Q: The target is an ArsR family bacterial regulatory protein from Maritimibacter.

Target sequence: MTAPDNRTLDLFEALGHPLRLRMVEMMAAVDDLACTTLEAELPIAKSTISYHVKILSQAGLIDVRRDGRWFNYRLRRDVLKDQLTDFAASLDQPRAASDARYSPAGAAGKRAG

Starting minibinder: SRERRKEEAILEIAAEAVRELRSGSGDEIYVFLRFLRRALELGMSGEEIFRAKLRLKRYARRQ

Here is the predicted structure of the unmutated complex.
């Protein structure tokens, strides 16, 4: 089966939250983001931050590394670049100007049976 | 309808993101994040953005 990967949907659902997008933006600005930086910058409870970090991690968007008693977060830049490349490829069409001459719709239809 | 307006708007912001990428003026990651921020500001959910991406791919193939 060549159905779309549910992982891609999970990725967009994870990024489709204003807080999680803000967290990812903060992680994009540095190589490793300390958990204490998120706690200091975001006006939300630590447990709420933890919840959203888990969603990002489960979607494959970040790596979570424990360094002693601290957590550090690293954005998976390759994952984001793949999605942007996919968008760019979708919009960057070949310059073929020819239209489809004919589409054989089921005009002289046979009953499906 | 609201869905058609969302589709028109996301096509515009996607086109802007692609132009930014091609210009080489910005970091690819920030280009994508800005696109996502703009889509959320339009009131789109993550699922709606994902589905709009699929429609963009279908549109490109039809051309």
């Amino acid at each position: 089966m060549t159905a779309p990967d549910n992982r891609t949907l999970d990725l967009f659902e994870a990024l489709g939250h204003p807080l999680r997008l803000r967290m990812v933006e903060m992680m994009a600005a540095v190589d490793d983001l300390a958990c204490t930086t998120l706690e200091a910058e975001l006006p939300i409870a630590k447990s709420t931050i933890s919840y959203h970090v888990k969603i990002l991690s489960q979607a494959g968007l970040i790596d979570v590394r424990r360094d002693g008693r601290w957590f550090n977060y690293r954005l998976r830049r390759d994952v984001l670049k793949d999605q942007l490349t996919d968008f760019a490829a979708s919009l960057d069409q070949p310059r073929a100007a020819s239209d489809a001459r004919y589409s054989p719709a089921g005009a002289a239809g046979k009953r499906a049976g | 309808s609201r869905e058609r307006r969302k589709e028109e708007a996301i096509l515009e912001i996607a086109a802007e993101a692609v132009r930014e990428l091609r210009s080489g003026s910005g970091d690819e990651i920030y280009v994508f994040l800005r696109f996502l921020r703009r889509a959320l500001e339009l009131g789109m959910s993550g699922e709606e953005i994902f589905r709009a991406k699929l429609r963009l791919k279908r549109y490109a193939r039809r051309q």

All structures and binding outcomes here are computed, with no experiments behind them.

What is the net effect on binding of the binder mutations Ile29→Asp + Phe35→Ile + Leu40→Ile + Gly46→Leu?

A: Ile29 rests against the target's Arg77, Leu80 and Lys81, Phe35 against its Phe87, and Leu40 against its Gly16 and Leu21, while Gly46 grazes its Phe12, Glu13 and Gly16. The prediction is a large net loss. No reliable pose emerges, so the cause is uncertain, though putting a charge beside target Leu80 or bulk in the glycine's place could be costly.

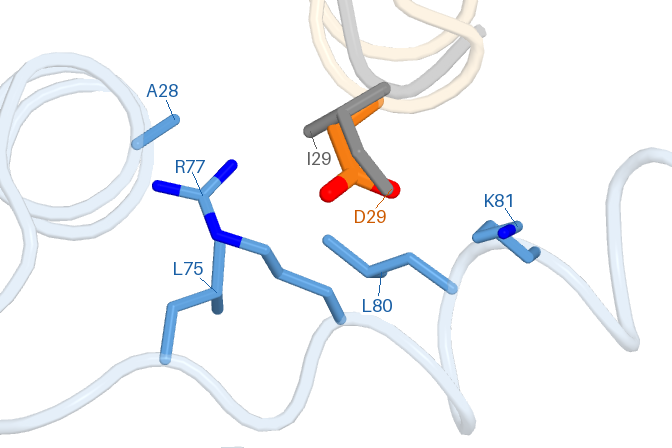
Ile29→Asp is overlaid on the earlier pose, with the old side chain gray, the new one orange, and target residues including Arg77, Leu80 and Lys81 blue. In every panel, a dashed line is a polar contact in that particular model; only those that persist from model to model count as bonds in the text.

Q: Does Arg2→Glu + Glu28→Pro + Phe50→His + Lys53→His leave binding unchanged?

A: Arg2 has no steady partner, Glu28 and Lys53 form salt bridges with target Lys81 and Asp86 respectively, and Phe50 covers target Thr8, Leu9 and Phe12. Yes, predicted binding is about the same. Both bridges disappear, but the histidines keep their predecessors' packing, which may matter more.

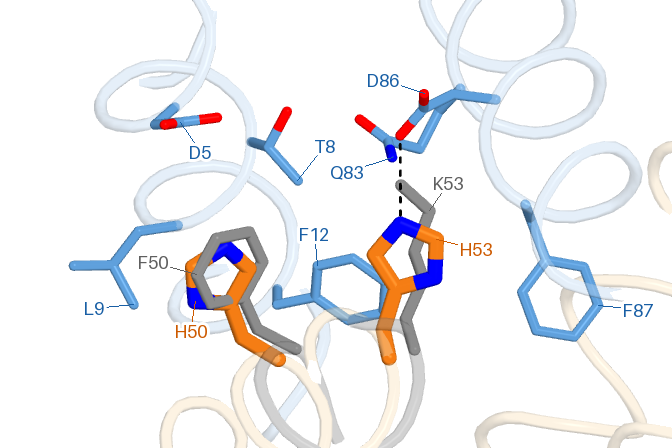
Lys53→His and Phe50→His appear with target Thr8, Leu9, Phe12, Asp86 and Phe87.

Q: Explain what Arg22→Leu + Tyr30→Gln + Leu33→Arg + Phe35→Tyr does to binding.

A: Arg22 pairs with the target's Asp92, Tyr30 hydrogen-bonds to its Ala28 and Ala29 backbone, Leu33 meets its Val24 and Glu25, and Phe35 its Phe87. The variant severely impairs predicted binding, leaving no trustworthy pose. Polar groups at binder positions 33 and 35 may suit the hydrophobic surface poorly.

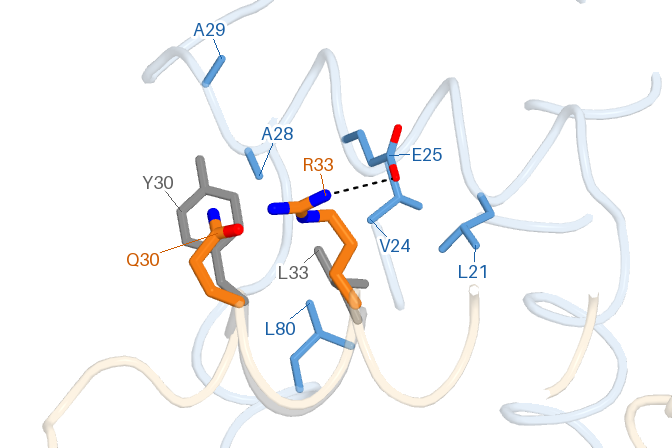
Leu33→Arg and Tyr30→Gln appear with target Val24, Glu25, Ala28 and Ala29.

Q: What is the net effect of Tyr59→Asn + Ala60→Asn?

A: Tyr59 makes no lasting contact, and Ala60 touches target Gln93. Essentially no net effect is predicted. Asn60 still reaches that glutamine, suggesting that this end of the third helix tolerates polar residues.

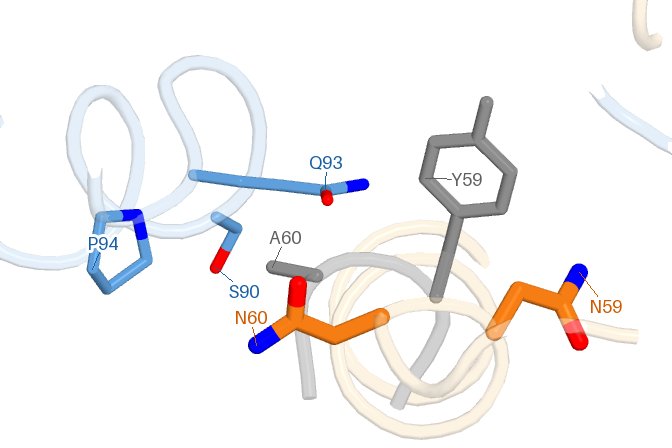
Ala60→Asn and Tyr59→Asn appear with target Ser90, Gln93 and Pro94.

Q: Does Leu33→Ile + Leu40→Ser leave binding unchanged?

A: Leu33 lies against target Val24 and Glu25, and Leu40 against target Gly16 and Leu21. No, predicted binding goes down. Ile33 keeps both partners while Ser40 loses its own, so the small polar serine is the likelier cause.

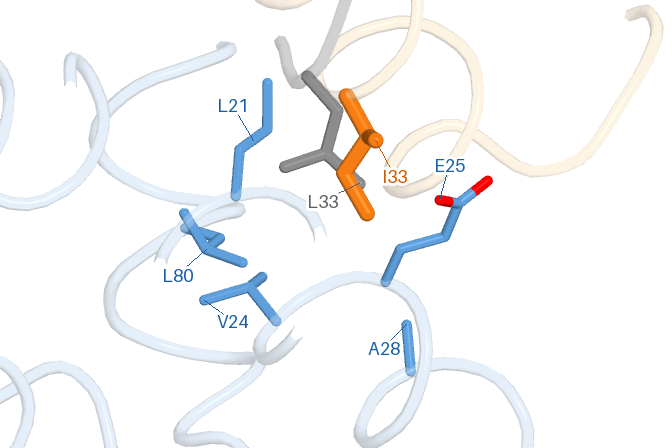
Leu33→Ile appears with target Leu21, Val24 and Glu25.

Q: Explain what Arg37→Leu + Leu56→Arg does to binding.

A: Arg37 touches the target's Leu21 and forms a salt bridge with its Glu25, while Leu56 meets its Phe87. The variant impairs modelled binding. Leu37 keeps the packing but cannot pair with a charge, and Arg56 moves to target Leu91. Losing either the bridge or the aromatic contact could be responsible.

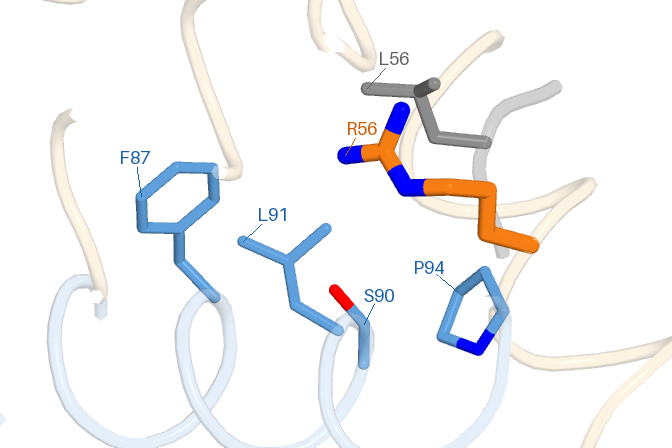
Leu56→Arg appears with target Phe87, Ser90 and Leu91.

Q: What is the net effect of Leu21→Ile + Tyr30→Glu + Val31→Ile + Lys53→Glu?

A: Binder Leu21 and Val31 touch the target's Leu84, Tyr30 bonds to its backbone, and Lys53 meets its Phe12, Asp86 and Phe87. Little net effect is predicted. Those Leu84 contacts, the backbone bonds and the Asp86 bridge all vanish, so they seem dispensable. Glu53 still lies against both target phenylalanines.

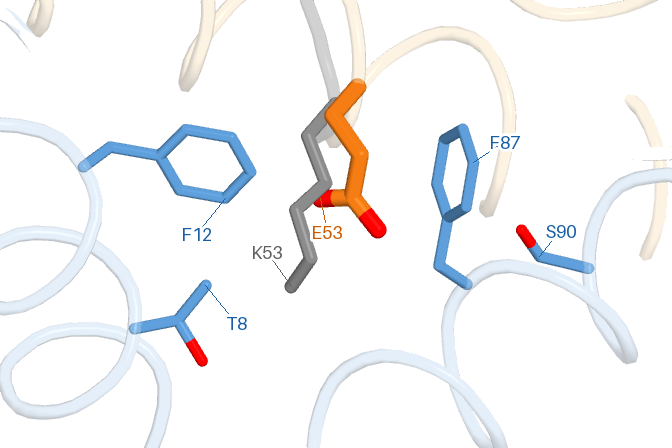
Lys53→Glu appears with target Phe12 and Phe87, the old binder overlaid on the new pose.

Q: Does Ala9→Arg + Val18→Ile + Tyr30→Glu + Val31→Ile leave binding unchanged?

A: Ala9 has no steady partner, Val18 meets the target's Ala88 and Leu91, Tyr30 its Ala28 and Ala29, and Val31 its Leu84. Yes, computed binding is roughly unchanged. Ile18 reaches target Phe87 and Leu91, perhaps offsetting the contacts lost at binder positions 30 and 31.

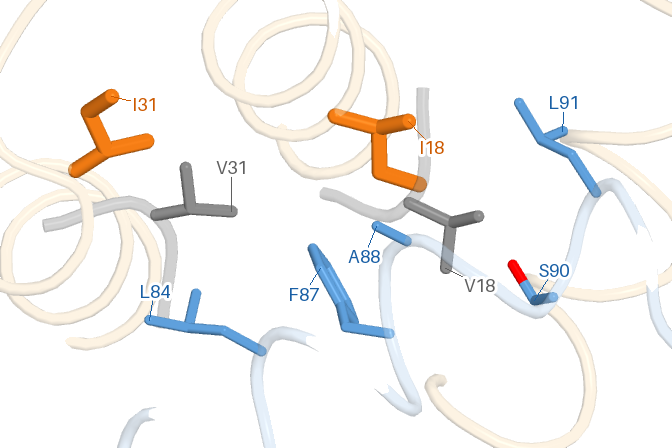
Val18→Ile and Val31→Ile appear with target Leu84, Phe87 and Leu91.

Q: Explain what Val31→Tyr + Ile49→Arg does to binding.

A: Val31 sits against target Leu84, and Ile49 against target Phe12. The pair greatly impairs predicted binding. With no dependable pose, crowding by tyrosine and burial of arginine's charge are only possible explanations.

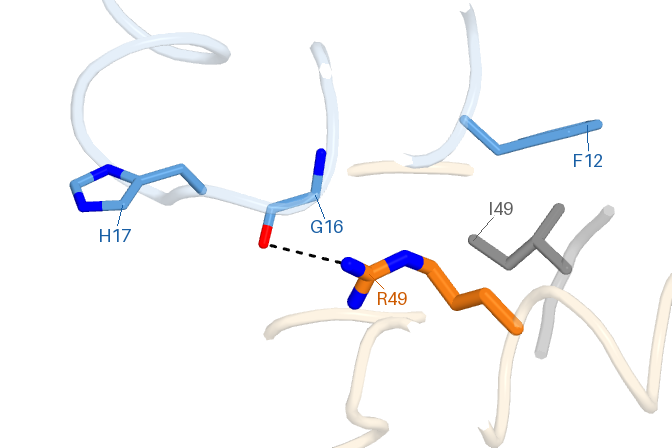
Ile49→Arg appears with target Phe12, Gly16 and His17.

Q: What is the net effect of Val18→Pro + Ala60→Thr?

A: Val18 contacts target Ala88 and Leu91, and Ala60 target Gln93. A net loss is predicted. Pro18 retains only the leucine contact, while Thr60 hydrogen-bonds to the backbone of target Ser90. Proline lacks a backbone amide hydrogen and may also distort the first helix.

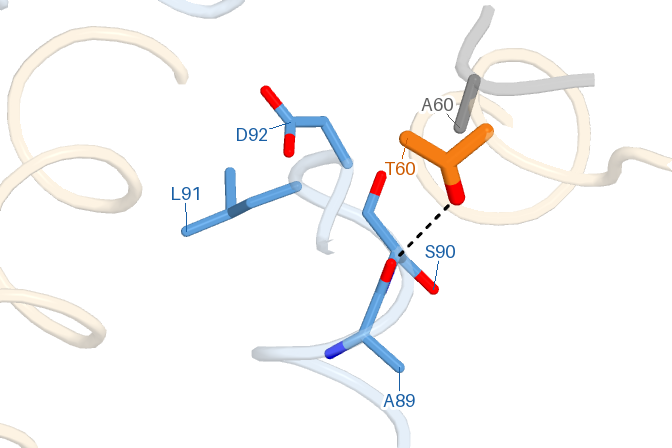
Ala60→Thr appears with target Ser90 and Leu91, the old binder overlaid on the new pose.

Q: Does Ala14→Met + Tyr30→Phe leave binding unchanged?

A: Ala14 only brushes the target's Leu91, and Tyr30 bonds to its Ala28 and Ala29 backbone. No, predicted binding goes up, and this variant replaces the starting design as the current lead. Met14 reaches target Phe87, as binder Ala17 and Leu21 now do, and Phe30 rests against the two target alanines. Fuller enclosure of target Phe87 may explain the gain, though neither mutation is tested alone.

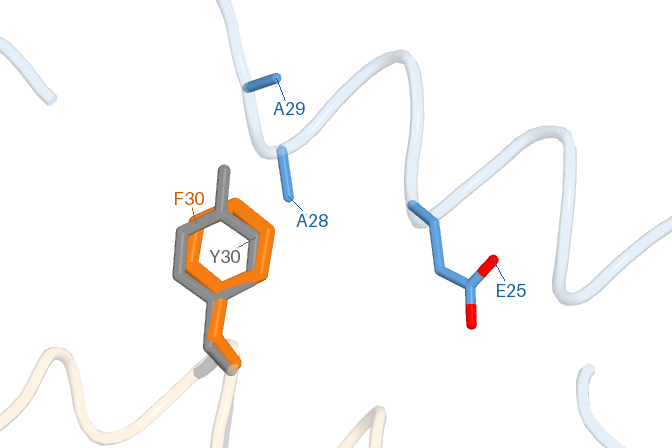
Tyr30→Phe appears with target Glu25, Ala28 and Ala29, the old binder overlaid on the new pose.

Q: Explain what Leu40→Ala + Leu54→Pro does to the current lead.

A: Leu40 spans target Gly16, His17, Pro18 and Leu21, while Leu54 has no stable contact. The variant sharply impairs modelled binding. Ala40 loses those partners and the binder shifts position. Both the missing bulk and a proline within the third helix could contribute.

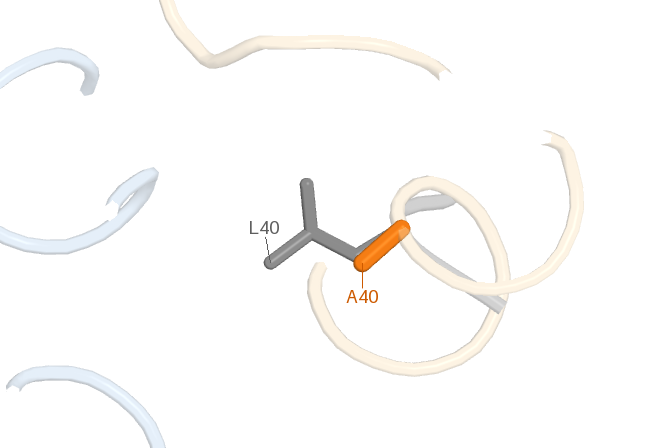
Leu40→Ala appears with the old binder overlaid on the new pose and no target residue near enough to draw.

Q: What is the net effect of Val18→Ile + Arg22→Lys + Ser45→Asn + Lys53→His?

A: Val18 touches the target's Phe87, Ala88 and Leu91, Arg22 skims its Ala88, and Ser45, in a loop, has no steady partner. Lys53 meets target Phe12 and Phe87 and pairs with target Asp86. A net gain is predicted, making this the current lead.

Ile18 keeps the same partners, Lys22 forms a salt bridge with target Asp92, and His53 keeps both phenylalanine contacts while hydrogen-bonding to the target's Ser90 and Phe87 backbone. Asn45 grazes target Gly16, with which binder Gly46 gains a backbone hydrogen bond. These bonds may help together, since Ile18 and His53 each appear in an earlier variant that shows no gain.

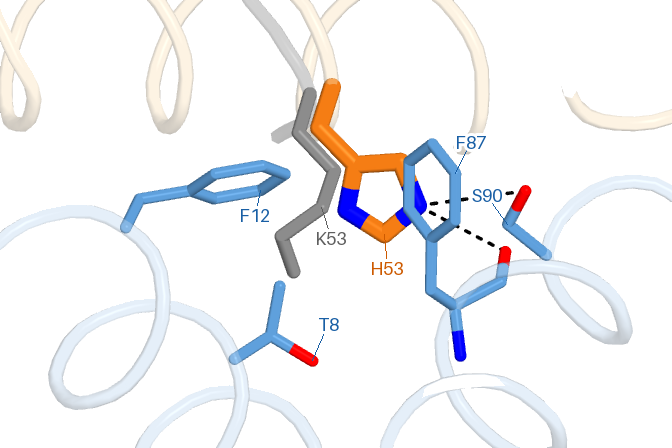
Lys53→His appears with target Phe12, Phe87 and Ser90, the old binder overlaid on the new pose.

Q: Does Ile18→His + Leu33→Asn + Arg61→His + Arg62→Tyr leave binding unchanged?

A: Ile18 lies against target Phe87, Ala88 and Leu91, and Leu33 against target Val24 and Glu25; neither arginine makes steady contact. No, predicted binding goes down. His18 bonds to the target's Ala88 backbone but leaves its Phe87, Asn33 trades its Val24 for its Leu21, and His61 reaches its Pro94. The polar replacements probably cover the hydrophobic surface less well.

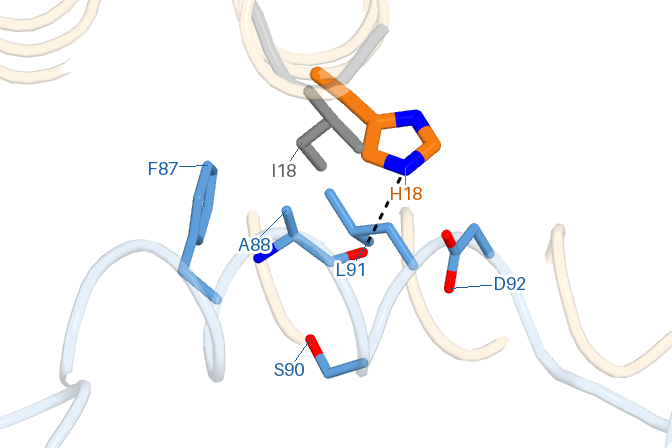
Ile18→His appears with target Phe87, Ala88 and Leu91.

Q: Explain what Leu21→Ile + Phe50→His does to binding.

A: Binder Leu21 meets target Phe87 and Ala88, and Phe50 covers target Met1, Asp5, Thr8, Leu9 and Phe12. The variant leaves predicted binding about unchanged. Ile21 keeps both partners, and His50 retains target Leu9 and Phe12, which may be the important part of that patch.

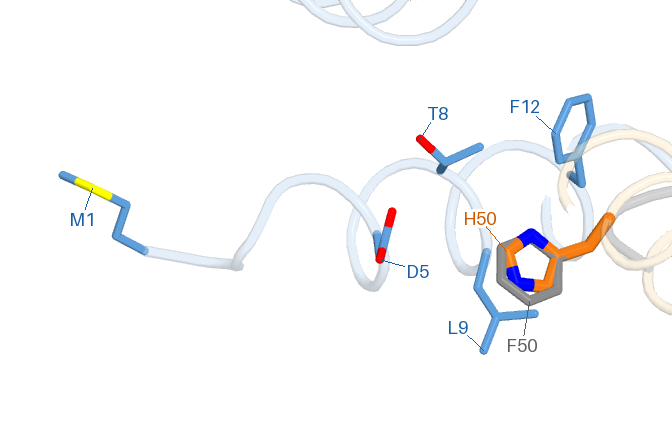
Phe50→His appears with target Met1, Asp5, Thr8, Leu9 and Phe12.

Q: What is the net effect of Gly46→Lys + Leu54→Asn + Ala60→Lys + Gln63→Trp?

A: Gly46 shares a backbone hydrogen bond with the target's Gly16, Leu54 brushes its Asp5, Ala60 touches its Leu91, and Gln63 has no regular partner. A net loss is computed. Lys46 meets target Glu13 but loses the backbone bond, Asn54 and Lys60 make no steady contact, and Trp63 only skims target Leu91. Glycine may allow a close approach that larger residues prevent.

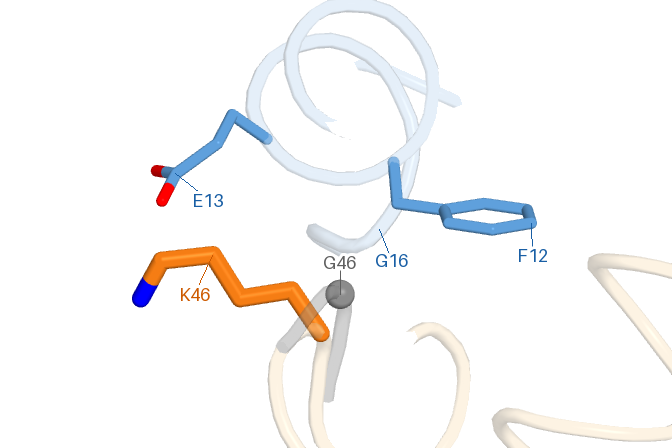
Gly46→Lys appears with target Phe12, Glu13 and Gly16.

Q: Does Ile18→Ala + His53→Lys leave binding unchanged?

A: Ile18 contacts target Phe87, Ala88 and Leu91, while His53 touches the target's Phe12 and hydrogen-bonds to its Ser90 and Phe87 backbone. No, predicted binding goes down. Ala18 keeps only the leucine contact, and Lys53 regains the bridge to target Asp86, which apparently cannot make up for the lost packing and hydrogen bonds.

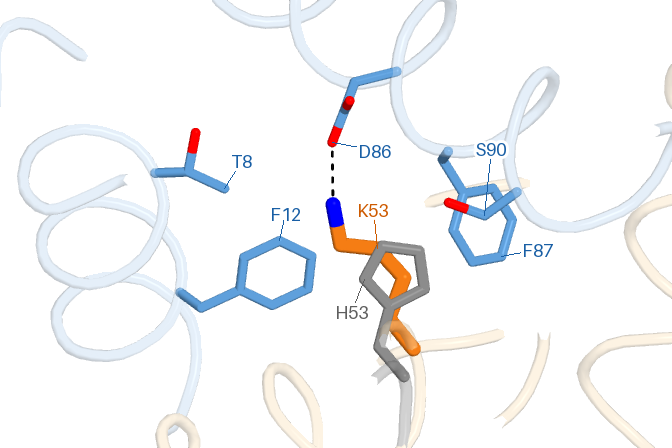
His53→Lys appears with target Phe12, Asp86, Phe87 and Ser90.

Q: Which design is best overall?

A: The current lead, carrying Ala14→Met + Val18→Ile + Arg22→Lys + Tyr30→Phe + Ser45→Asn + Lys53→His, is predicted to bind far better than the start, with a confidently modelled interface.

Final sequence: SRERRKEEAILEIMAEAIRELKSGSGDEIFVFLRFLRRALELGMNGEEIFRAHLRLKRYARRQ

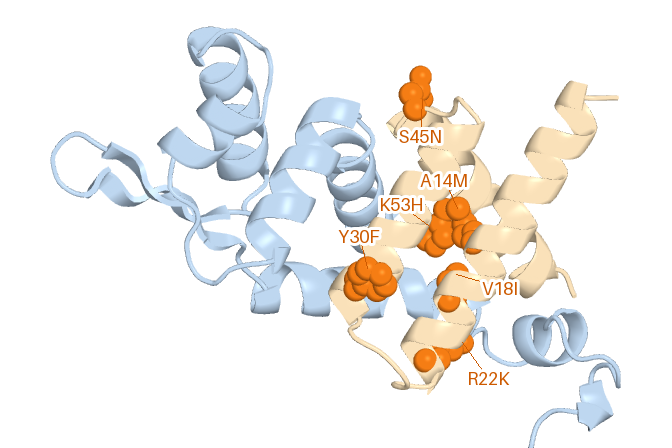
The final complex shows the target in pale blue, the binder in pale orange, and side chains that differ from the start as orange spheres.

Q: What does this target want from a binder?

A: The predictions favor hydrophobic coverage of the target's Phe12 and Phe87. Binder Met14, Ile18 and Leu21 surround target Phe87, binder Leu36, Ile49 and Phe50 cover target Phe12, and binder Phe32, Phe35 and His53 reach both. Aliphatic side chains at binder positions 29, 33 and 40 extend this surface.

Around it, the favored design places Lys22 and Arg37 opposite target Asp92 and Glu25, a hydrogen-bonding histidine at 53, and glycine at 46 against the target's backbone. Binder positions 28, 30 and 59 appear more forgiving, and 50 accepts histidine.

Although every variant combines mutations, the predictions argue against shrinking binder positions 18 or 40, putting polar or charged groups at 18, 29, 33 or 49, enlarging 46, or placing proline at the helical positions 18 and 54.